The target is a DUF3856 domain-containing protein from Candidatus Termiticorpusculum sp.

Target sequence: MNTAQILSEMQQALRDAEALFHSGDYTGSAECYTHALTLSASLPNDTPFDRSRFEASCQAGLSAVFGRLDKPFESFAAANKALVFYEANGEQYPADIGRWLMAIVNQGTALAAFHCFDDAHAAFRRAKELFISKGLDTPQNKTWLTMVEGNITTLSAHLAKEGGS

Starting binder: MDEELKEAYDKIMEEGDLRSLYYLYLQVFKAIIKEMAEIEDGDEESEEDLEELKEMFEEIEEKIEEFREEEEQ

Predicted structure:
């Protein structure tokens, strides 16, 4: 397979992974994200494409997929890999803000599953701050923002109980 | 690099359980983000620290994978 075919297939695999996720086929979605990452890794290092950005997109997606598969360790690892990219570069790529937020939220969700409540709380507060700073506290995003705020409330209650004990 | 982080890394890589490895992974992630910000501000010494932290990040991930493979047996 030549470079142009690999580039086309990895972009298609990313789209297929997203479609499978939204249809509820999380195992198939994980396979497609993993396939996209494998194709990206197979390209020569001097290939003119944004490998780091592409791979961060796949990892952000995998963080959500593994969350739905009840695999919080895998979700956490994928979220962290995506966030290494987004925390350094996300301001340059406004089109990726949804994936950046998704990675933060999934990091926080995994941390809560590990009972790392302080760090989970901080992650959800960071997601809320990013929502607001990017002007994304809109009716279209209400479900996301409500979920983020609900997690902050729940985690605040956990932390108050630990401090009160 | 933070000396307390290096000590925690050495101890957890030798003795840690899966939960402590994931916590260490988070701490190394935070250190990576800090070093990248310092490099952006022109601190050249941070580049060596960043490379070491990235190596630690990969090693922790490999260690976690080893634990998960053992649990599947």

Every structure and every effect on binding described here comes from computation, not from an experiment.

The first design makes the substitution F29M in the binder's second helix, where phenylalanine rests against the target's L83 and V84. F29M is expected to improve binding, and it becomes the working design. Methionine meets target N80 instead, while binder L26 loses touch with target F76 and binder K30 loses its salt bridge to target D119. A flexible chain may settle here more easily than a rigid ring, though the contacts alone don't explain the gain.

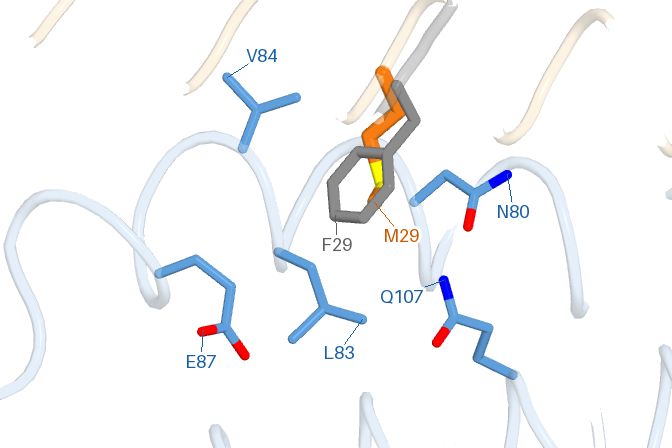
F29M near target N80, L83, V84, E87 and Q107, with the old side chain in gray, the new one in orange and target residues in blue. Each close-up shows one of several predicted models, with close polar atoms joined by dashes; the discussion ignores those that don't recur across predictions.

R68K changes an arginine in the third helix that lies against target F73 and forms a salt bridge with target E74. The predicted outcome is a large loss of engagement, with no reliable placement of the binder. Lysine keeps the charge, so arginine's reach or its flat guanidinium group probably matters too.

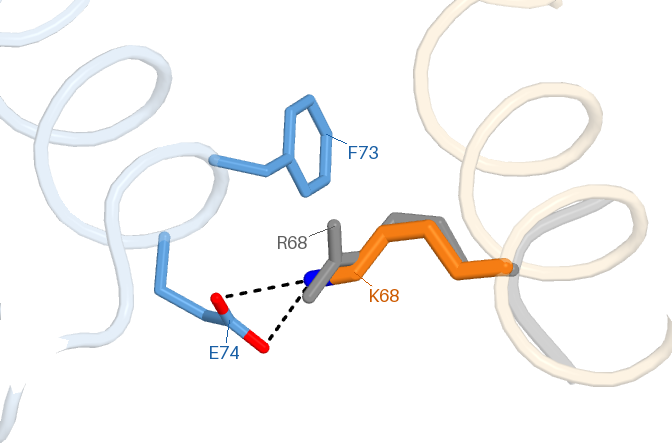
R68K beside target F73 and E74.

Back on the second helix, L26N replaces a leucine touching target L111 and D119. Relative to the working design, it seems to strongly disfavor complex formation, and the model finds no convincing arrangement of the pair. Asparagine is close to leucine in size, but its polar amide is likely a poor partner for L111.

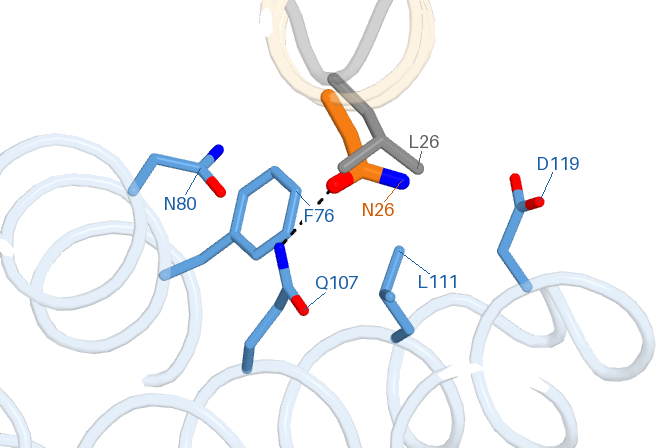
L26N with target F76, N80, Q107, L111 and D119.

Y22W/Y25V alters two tyrosines on that helix. Y22 sits against the target's F73, F76 and F114, and Y25 against its F76, A77 and N80. Predicted affinity falls far below that of the working design, and the binding mode becomes uncertain. Tryptophan could crowd the phenylalanines or valine could leave a gap, but the two effects can't be separated.

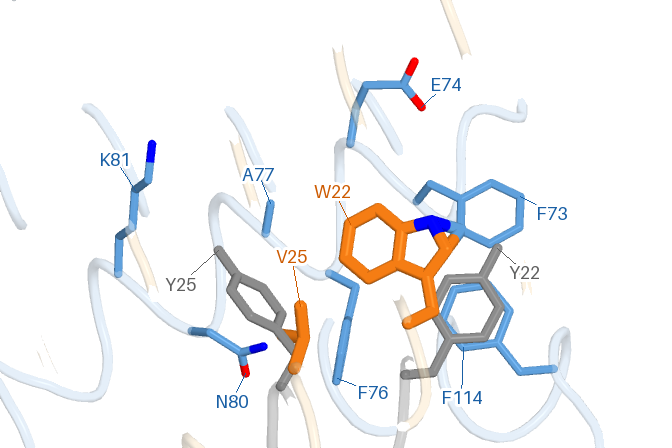
Y22W/Y25V among target F73, F76, A77, N80 and F114.

M29F/M36A restores the ring at position 29, where methionine touches target N80, and trims M36, which only grazes target V84, A88 and N89. The pair is expected to weaken binding. F29 reaches N80, L83 and V84, the binder's L26 and K30 recover their lost contacts, and A36 has no lasting partner. More contacts evidently need not mean a better prediction. Phenylalanine has already fared worse than methionine here, so alanine's share of the loss is unclear.

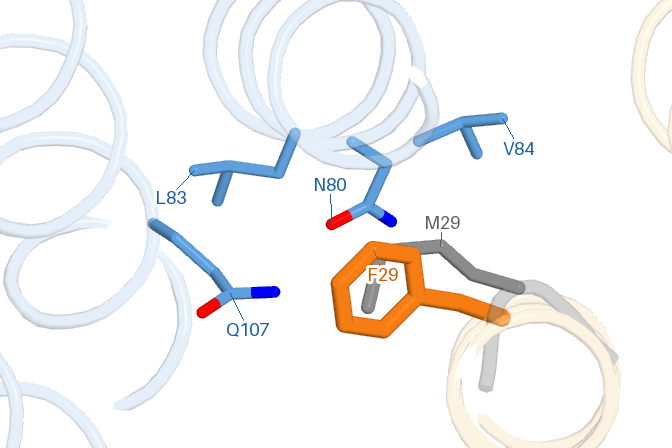
The M29F substitution with target N80, L83, V84 and Q107.

E61D shortens a third-helix glutamate that touches target F73 and pairs with target K81. The computed result is a steep loss of engagement, without a dependable model of the complex. Aspartate has the same charge but may fall short of K81, and it is also less comfortable in a helix.

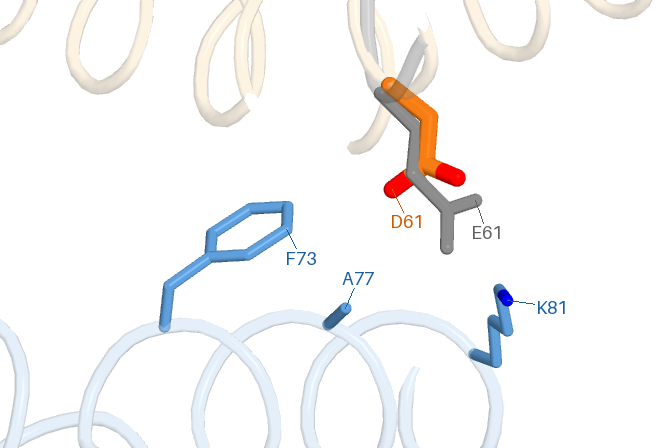
E61D laid onto the earlier design's pose, with target F73, A77 and K81.

Y25F removes the hydroxyl from the tyrosine facing target F76, A77 and N80. In the model, this favors complex formation, and Y25F joins F29M in the working design. The ring now touches target F73, F76 and A77, and binder F57 picks up target K81. A purely nonpolar ring probably suits this patch because it has no hydroxyl to pull away from water.

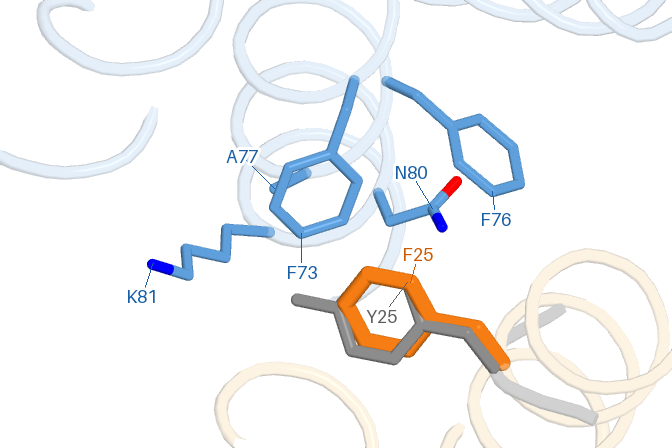
Y25F with target F73, F76, A77, N80 and K81.

R68E reverses the charge of the arginine that contacts target F73 and E74. Predicted affinity drops sharply. The salt bridge is gone, and glutamate only brushes F73. Repulsion from E74 is plausible, but since lysine also fares badly, the position seems to depend on arginine's shape as well as its charge.

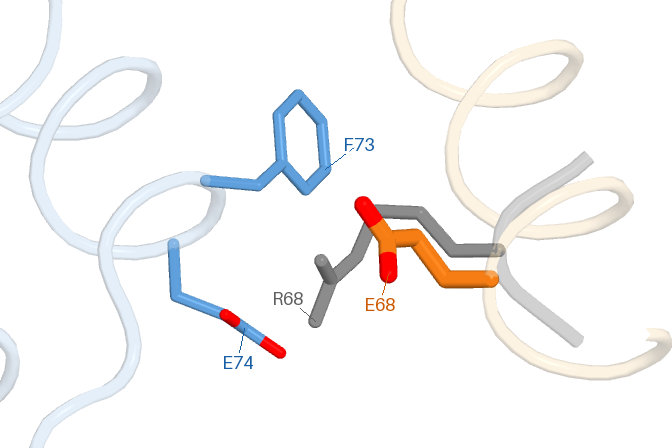
R68E beside target F73 and E74.

I32V takes one carbon from a second-helix isoleucine resting on target V84. It is expected to weaken binding greatly. Valine hardly reaches V84, and binder I33 also loses that contact, although binder M36 gains one with target A88. The extra carbon appears to be needed for a snug fit around V84.

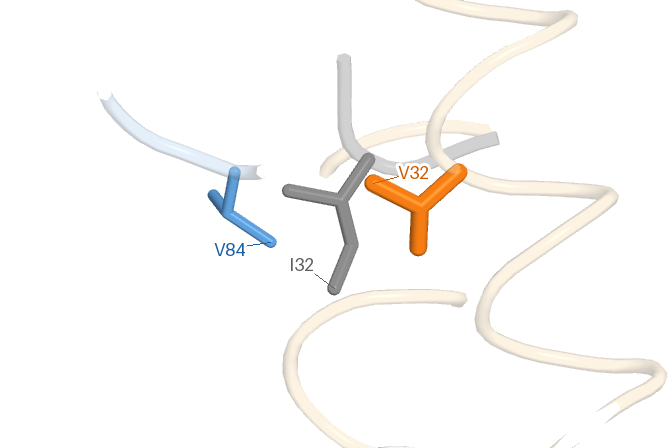
I32V next to target V84.

One position along, I33N replaces an isoleucine that contacts target V84 and E87. The modelled outcome is a loss of engagement. Asparagine keeps both partners, while binder M29 gains target L83 and binder F25 loses target F73. With the local contacts preserved, the likely cost is placing a polar amide against the nonpolar V84.

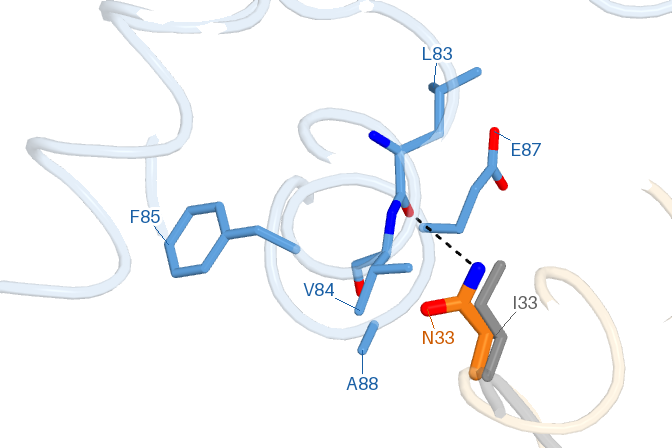
I33N with target L83, V84, F85, E87 and A88.

M36V changes the methionine that skims target V84, A88 and N89. Compared with the working design, the prediction strongly disfavors complex formation and offers no trustworthy pose. Valine may be too short to reach the target, though such light original contacts hardly account for so large an effect.

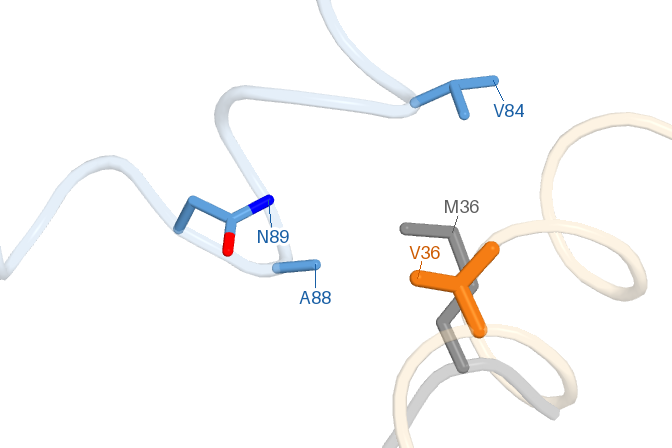
M36V with target V84, A88 and N89.

R19V acts near the start of the second helix, where arginine hydrogen-bonds to the backbone of target H115 and lies against C116 in the same loop. Computed affinity is greatly diminished, and the binder's position is left unresolved. Valine's side chain can neither donate that bond nor reach as far, which probably removes an anchor on the loop.

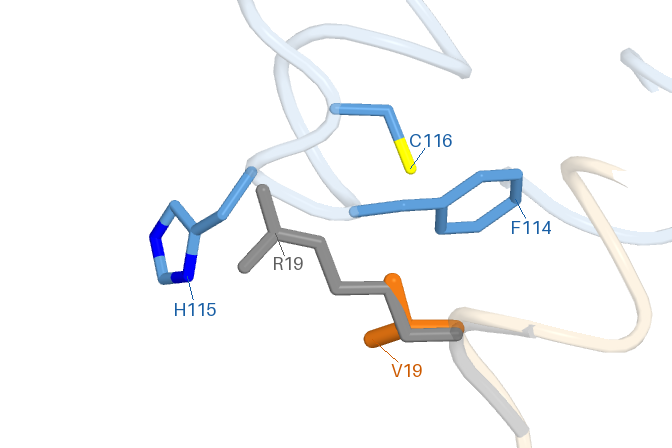
R19V laid onto the earlier design's pose, with target F114, H115 and C116.

E61R/E65A replaces two third-helix glutamates. Both touch target F73, and E61 also forms the salt bridge with target K81. The pair is expected to weaken binding severely, and no credible complex emerges. Arginine would put a positive charge near K81, and alanine would offer F73 less surface, so either could be responsible.

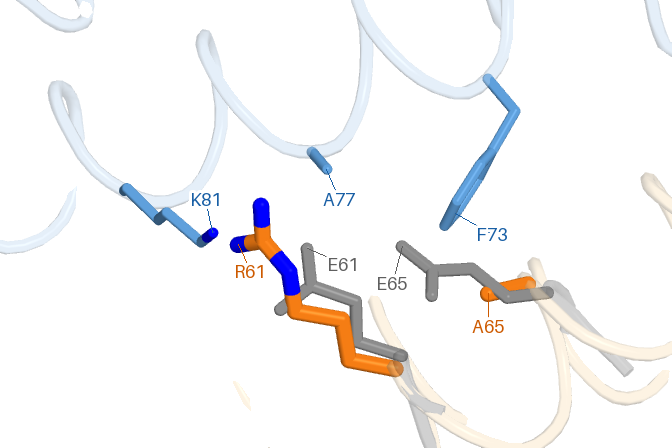
E61R/E65A laid onto the earlier design's pose, with target F73, A77 and K81.

M29Q puts glutamine in place of the methionine that meets target N80. The predicted effect on engagement is a large loss, with no well-defined docking position. Glutamine is similarly long and flexible, but polar. Since methionine and phenylalanine both support a modelled complex, this spot near target L83 and V84 appears to need a nonpolar side chain.

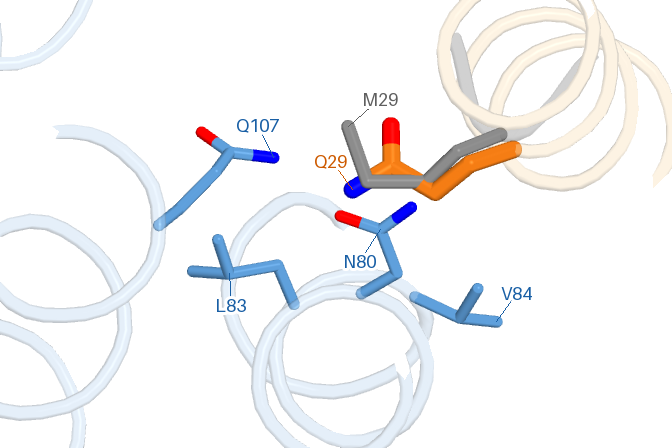
M29Q with target N80, L83, V84 and Q107.

Y23K swaps out a second-helix tyrosine that makes only glancing contact with target D119. Relative to the working design, it seems to strongly favor complex formation in the model, and it is carried forward. Lysine lies against target C116 and forms salt bridges with both D118 and D119. The gain likely comes from giving these neighboring acids a positive partner, which tyrosine cannot be.

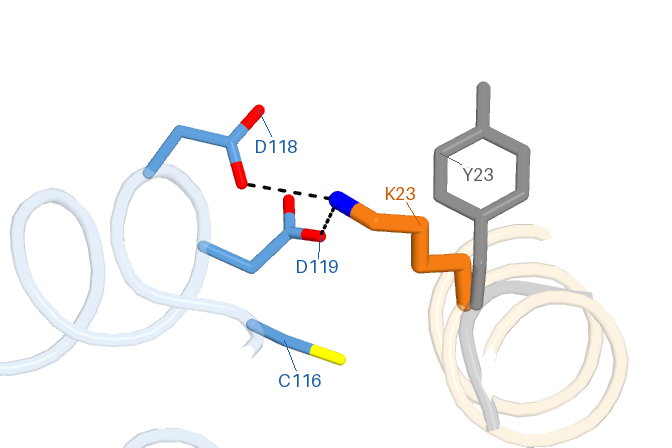
Y23K with target C116, D118 and D119.

I33V/E40A shortens the isoleucine on target V84 and E87 and removes the charge of E40, which has no consistent target contact. Predicted affinity improves, and both substitutions enter the working design. V33 keeps the same partners, A40 stays clear of the target, and binder M29 gains target L83 and V84. A smaller, still nonpolar residue at 33 may let the helix settle closer, but neither substitution is tested alone, so the credit can't be assigned.

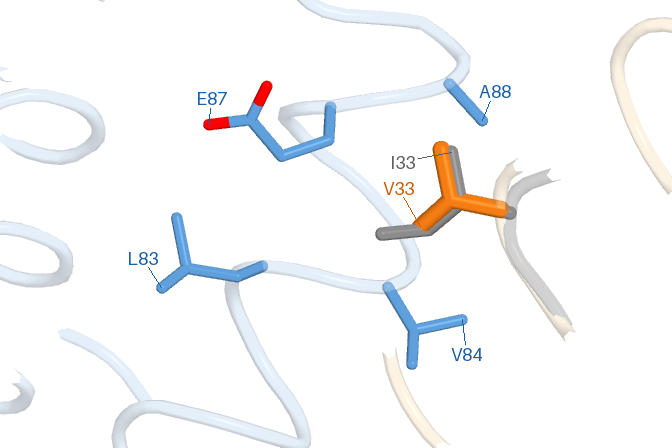
The I33V substitution with target L83, V84, E87 and A88.

E72A replaces a glutamate near the end of the third helix that has no regular partner on the target. It is expected to leave binding about as it is, and the working design keeps E72. Alanine makes no steady contact either, as fits a position outside the interface.

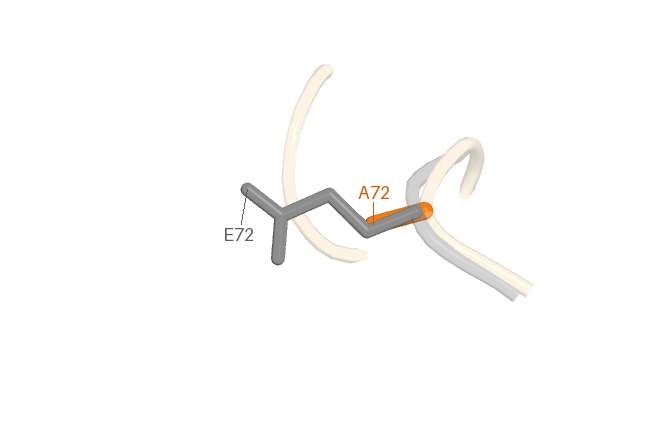
E72A, with no target residue close enough to be drawn.

Y22W/F25S changes the tyrosine against target F73, F76 and F114 and the phenylalanine against target F76 and A77. The computed outcome is a large loss of engagement. W22 retains all its partners, but S25 only grazes target F76 and N80, and binder L26 loses target L111. The missing ring at 25 is a plausible cause. Still, both designs that shrink this position also carry Y22W, so tryptophan can't be cleared.

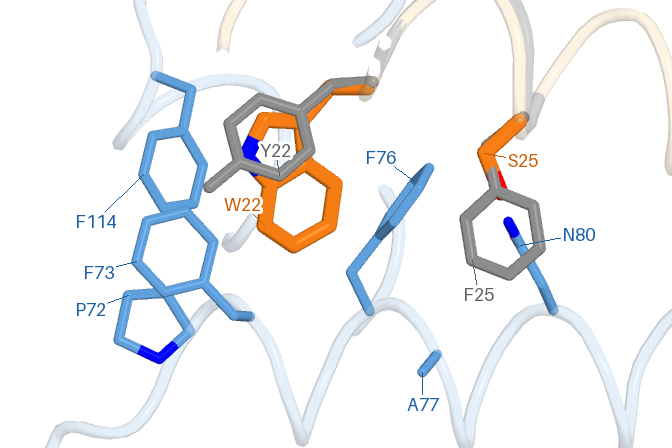
Y22W/F25S among target P72, F73, F76, A77, N80 and F114.

M36I replaces the methionine that now rests on target A88. It seems to leave predicted complex formation essentially unaffected, so M36 stays. Isoleucine holds the A88 contact, and the binder's F25 and E61 both gain target F73. Isoleucine branches as valine does, so its extra length may be why it is tolerated, although valine was tried in an earlier working design.

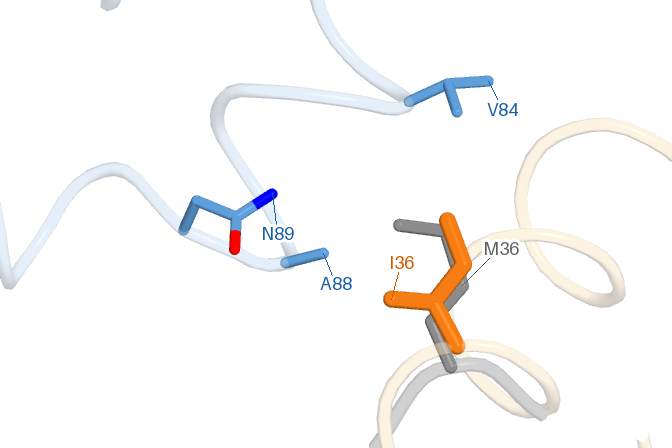
M36I with target V84, A88 and N89.

The best design overall carries Y23K/Y25F/F29M/I33V/E40A. It is predicted to bind far better than the starting binder, and its interface is modelled with confidence.

Final binder: MDEELKEAYDKIMEEGDLRSLYKLFLQVMKAIVKEMAEIADGDEESEEDLEELKEMFEEIEEKIEEFREEEEQ

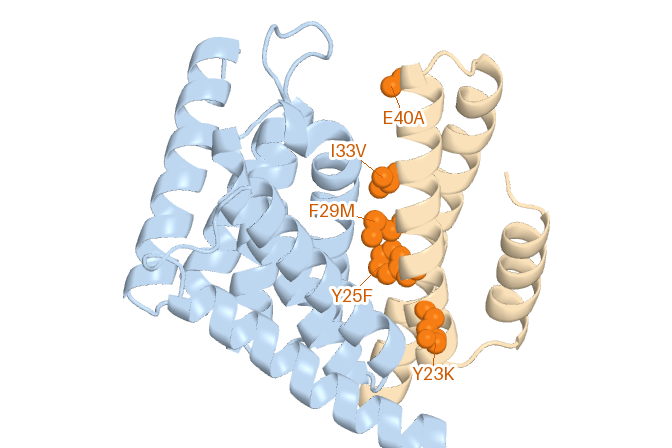
The whole final complex, with the target in pale blue, the binder in pale orange and the side chains that differ from the start as orange spheres.

For this target, the predictions favor a largely nonpolar stripe along the binder's second helix. Y22 and F25 supply rings for the patch formed by the target's F73, F76, A77 and F114, with phenylalanine preferred to tyrosine at 25, and L26 covers target L111. Around the target's V84, the preferred binder residues are methionine at 29, isoleucine at 32 and a nonpolar residue at 33, where valine does well alongside E40A. At 36, either methionine or isoleucine serves against target A88.

Long, charged side chains are favored around that stripe. Binder R19 holds the backbone of target H115, and binder K23 pairs with target D118 and D119, the clearest gain from a single substitution. On the third helix, E61 answers target K81, and R68 answers target E74 while covering F73. The binder's F57, I64 and E65 add packing, though none is tested alone.

The predictions argue against polar amides at binder positions 26, 29 and 33, valine at 19, 32 or 36, and pairing tryptophan at 22 with a small residue at 25. They also disfavor changing E61 or R68, where even a replacement of the same charge brings a large loss in computed binding.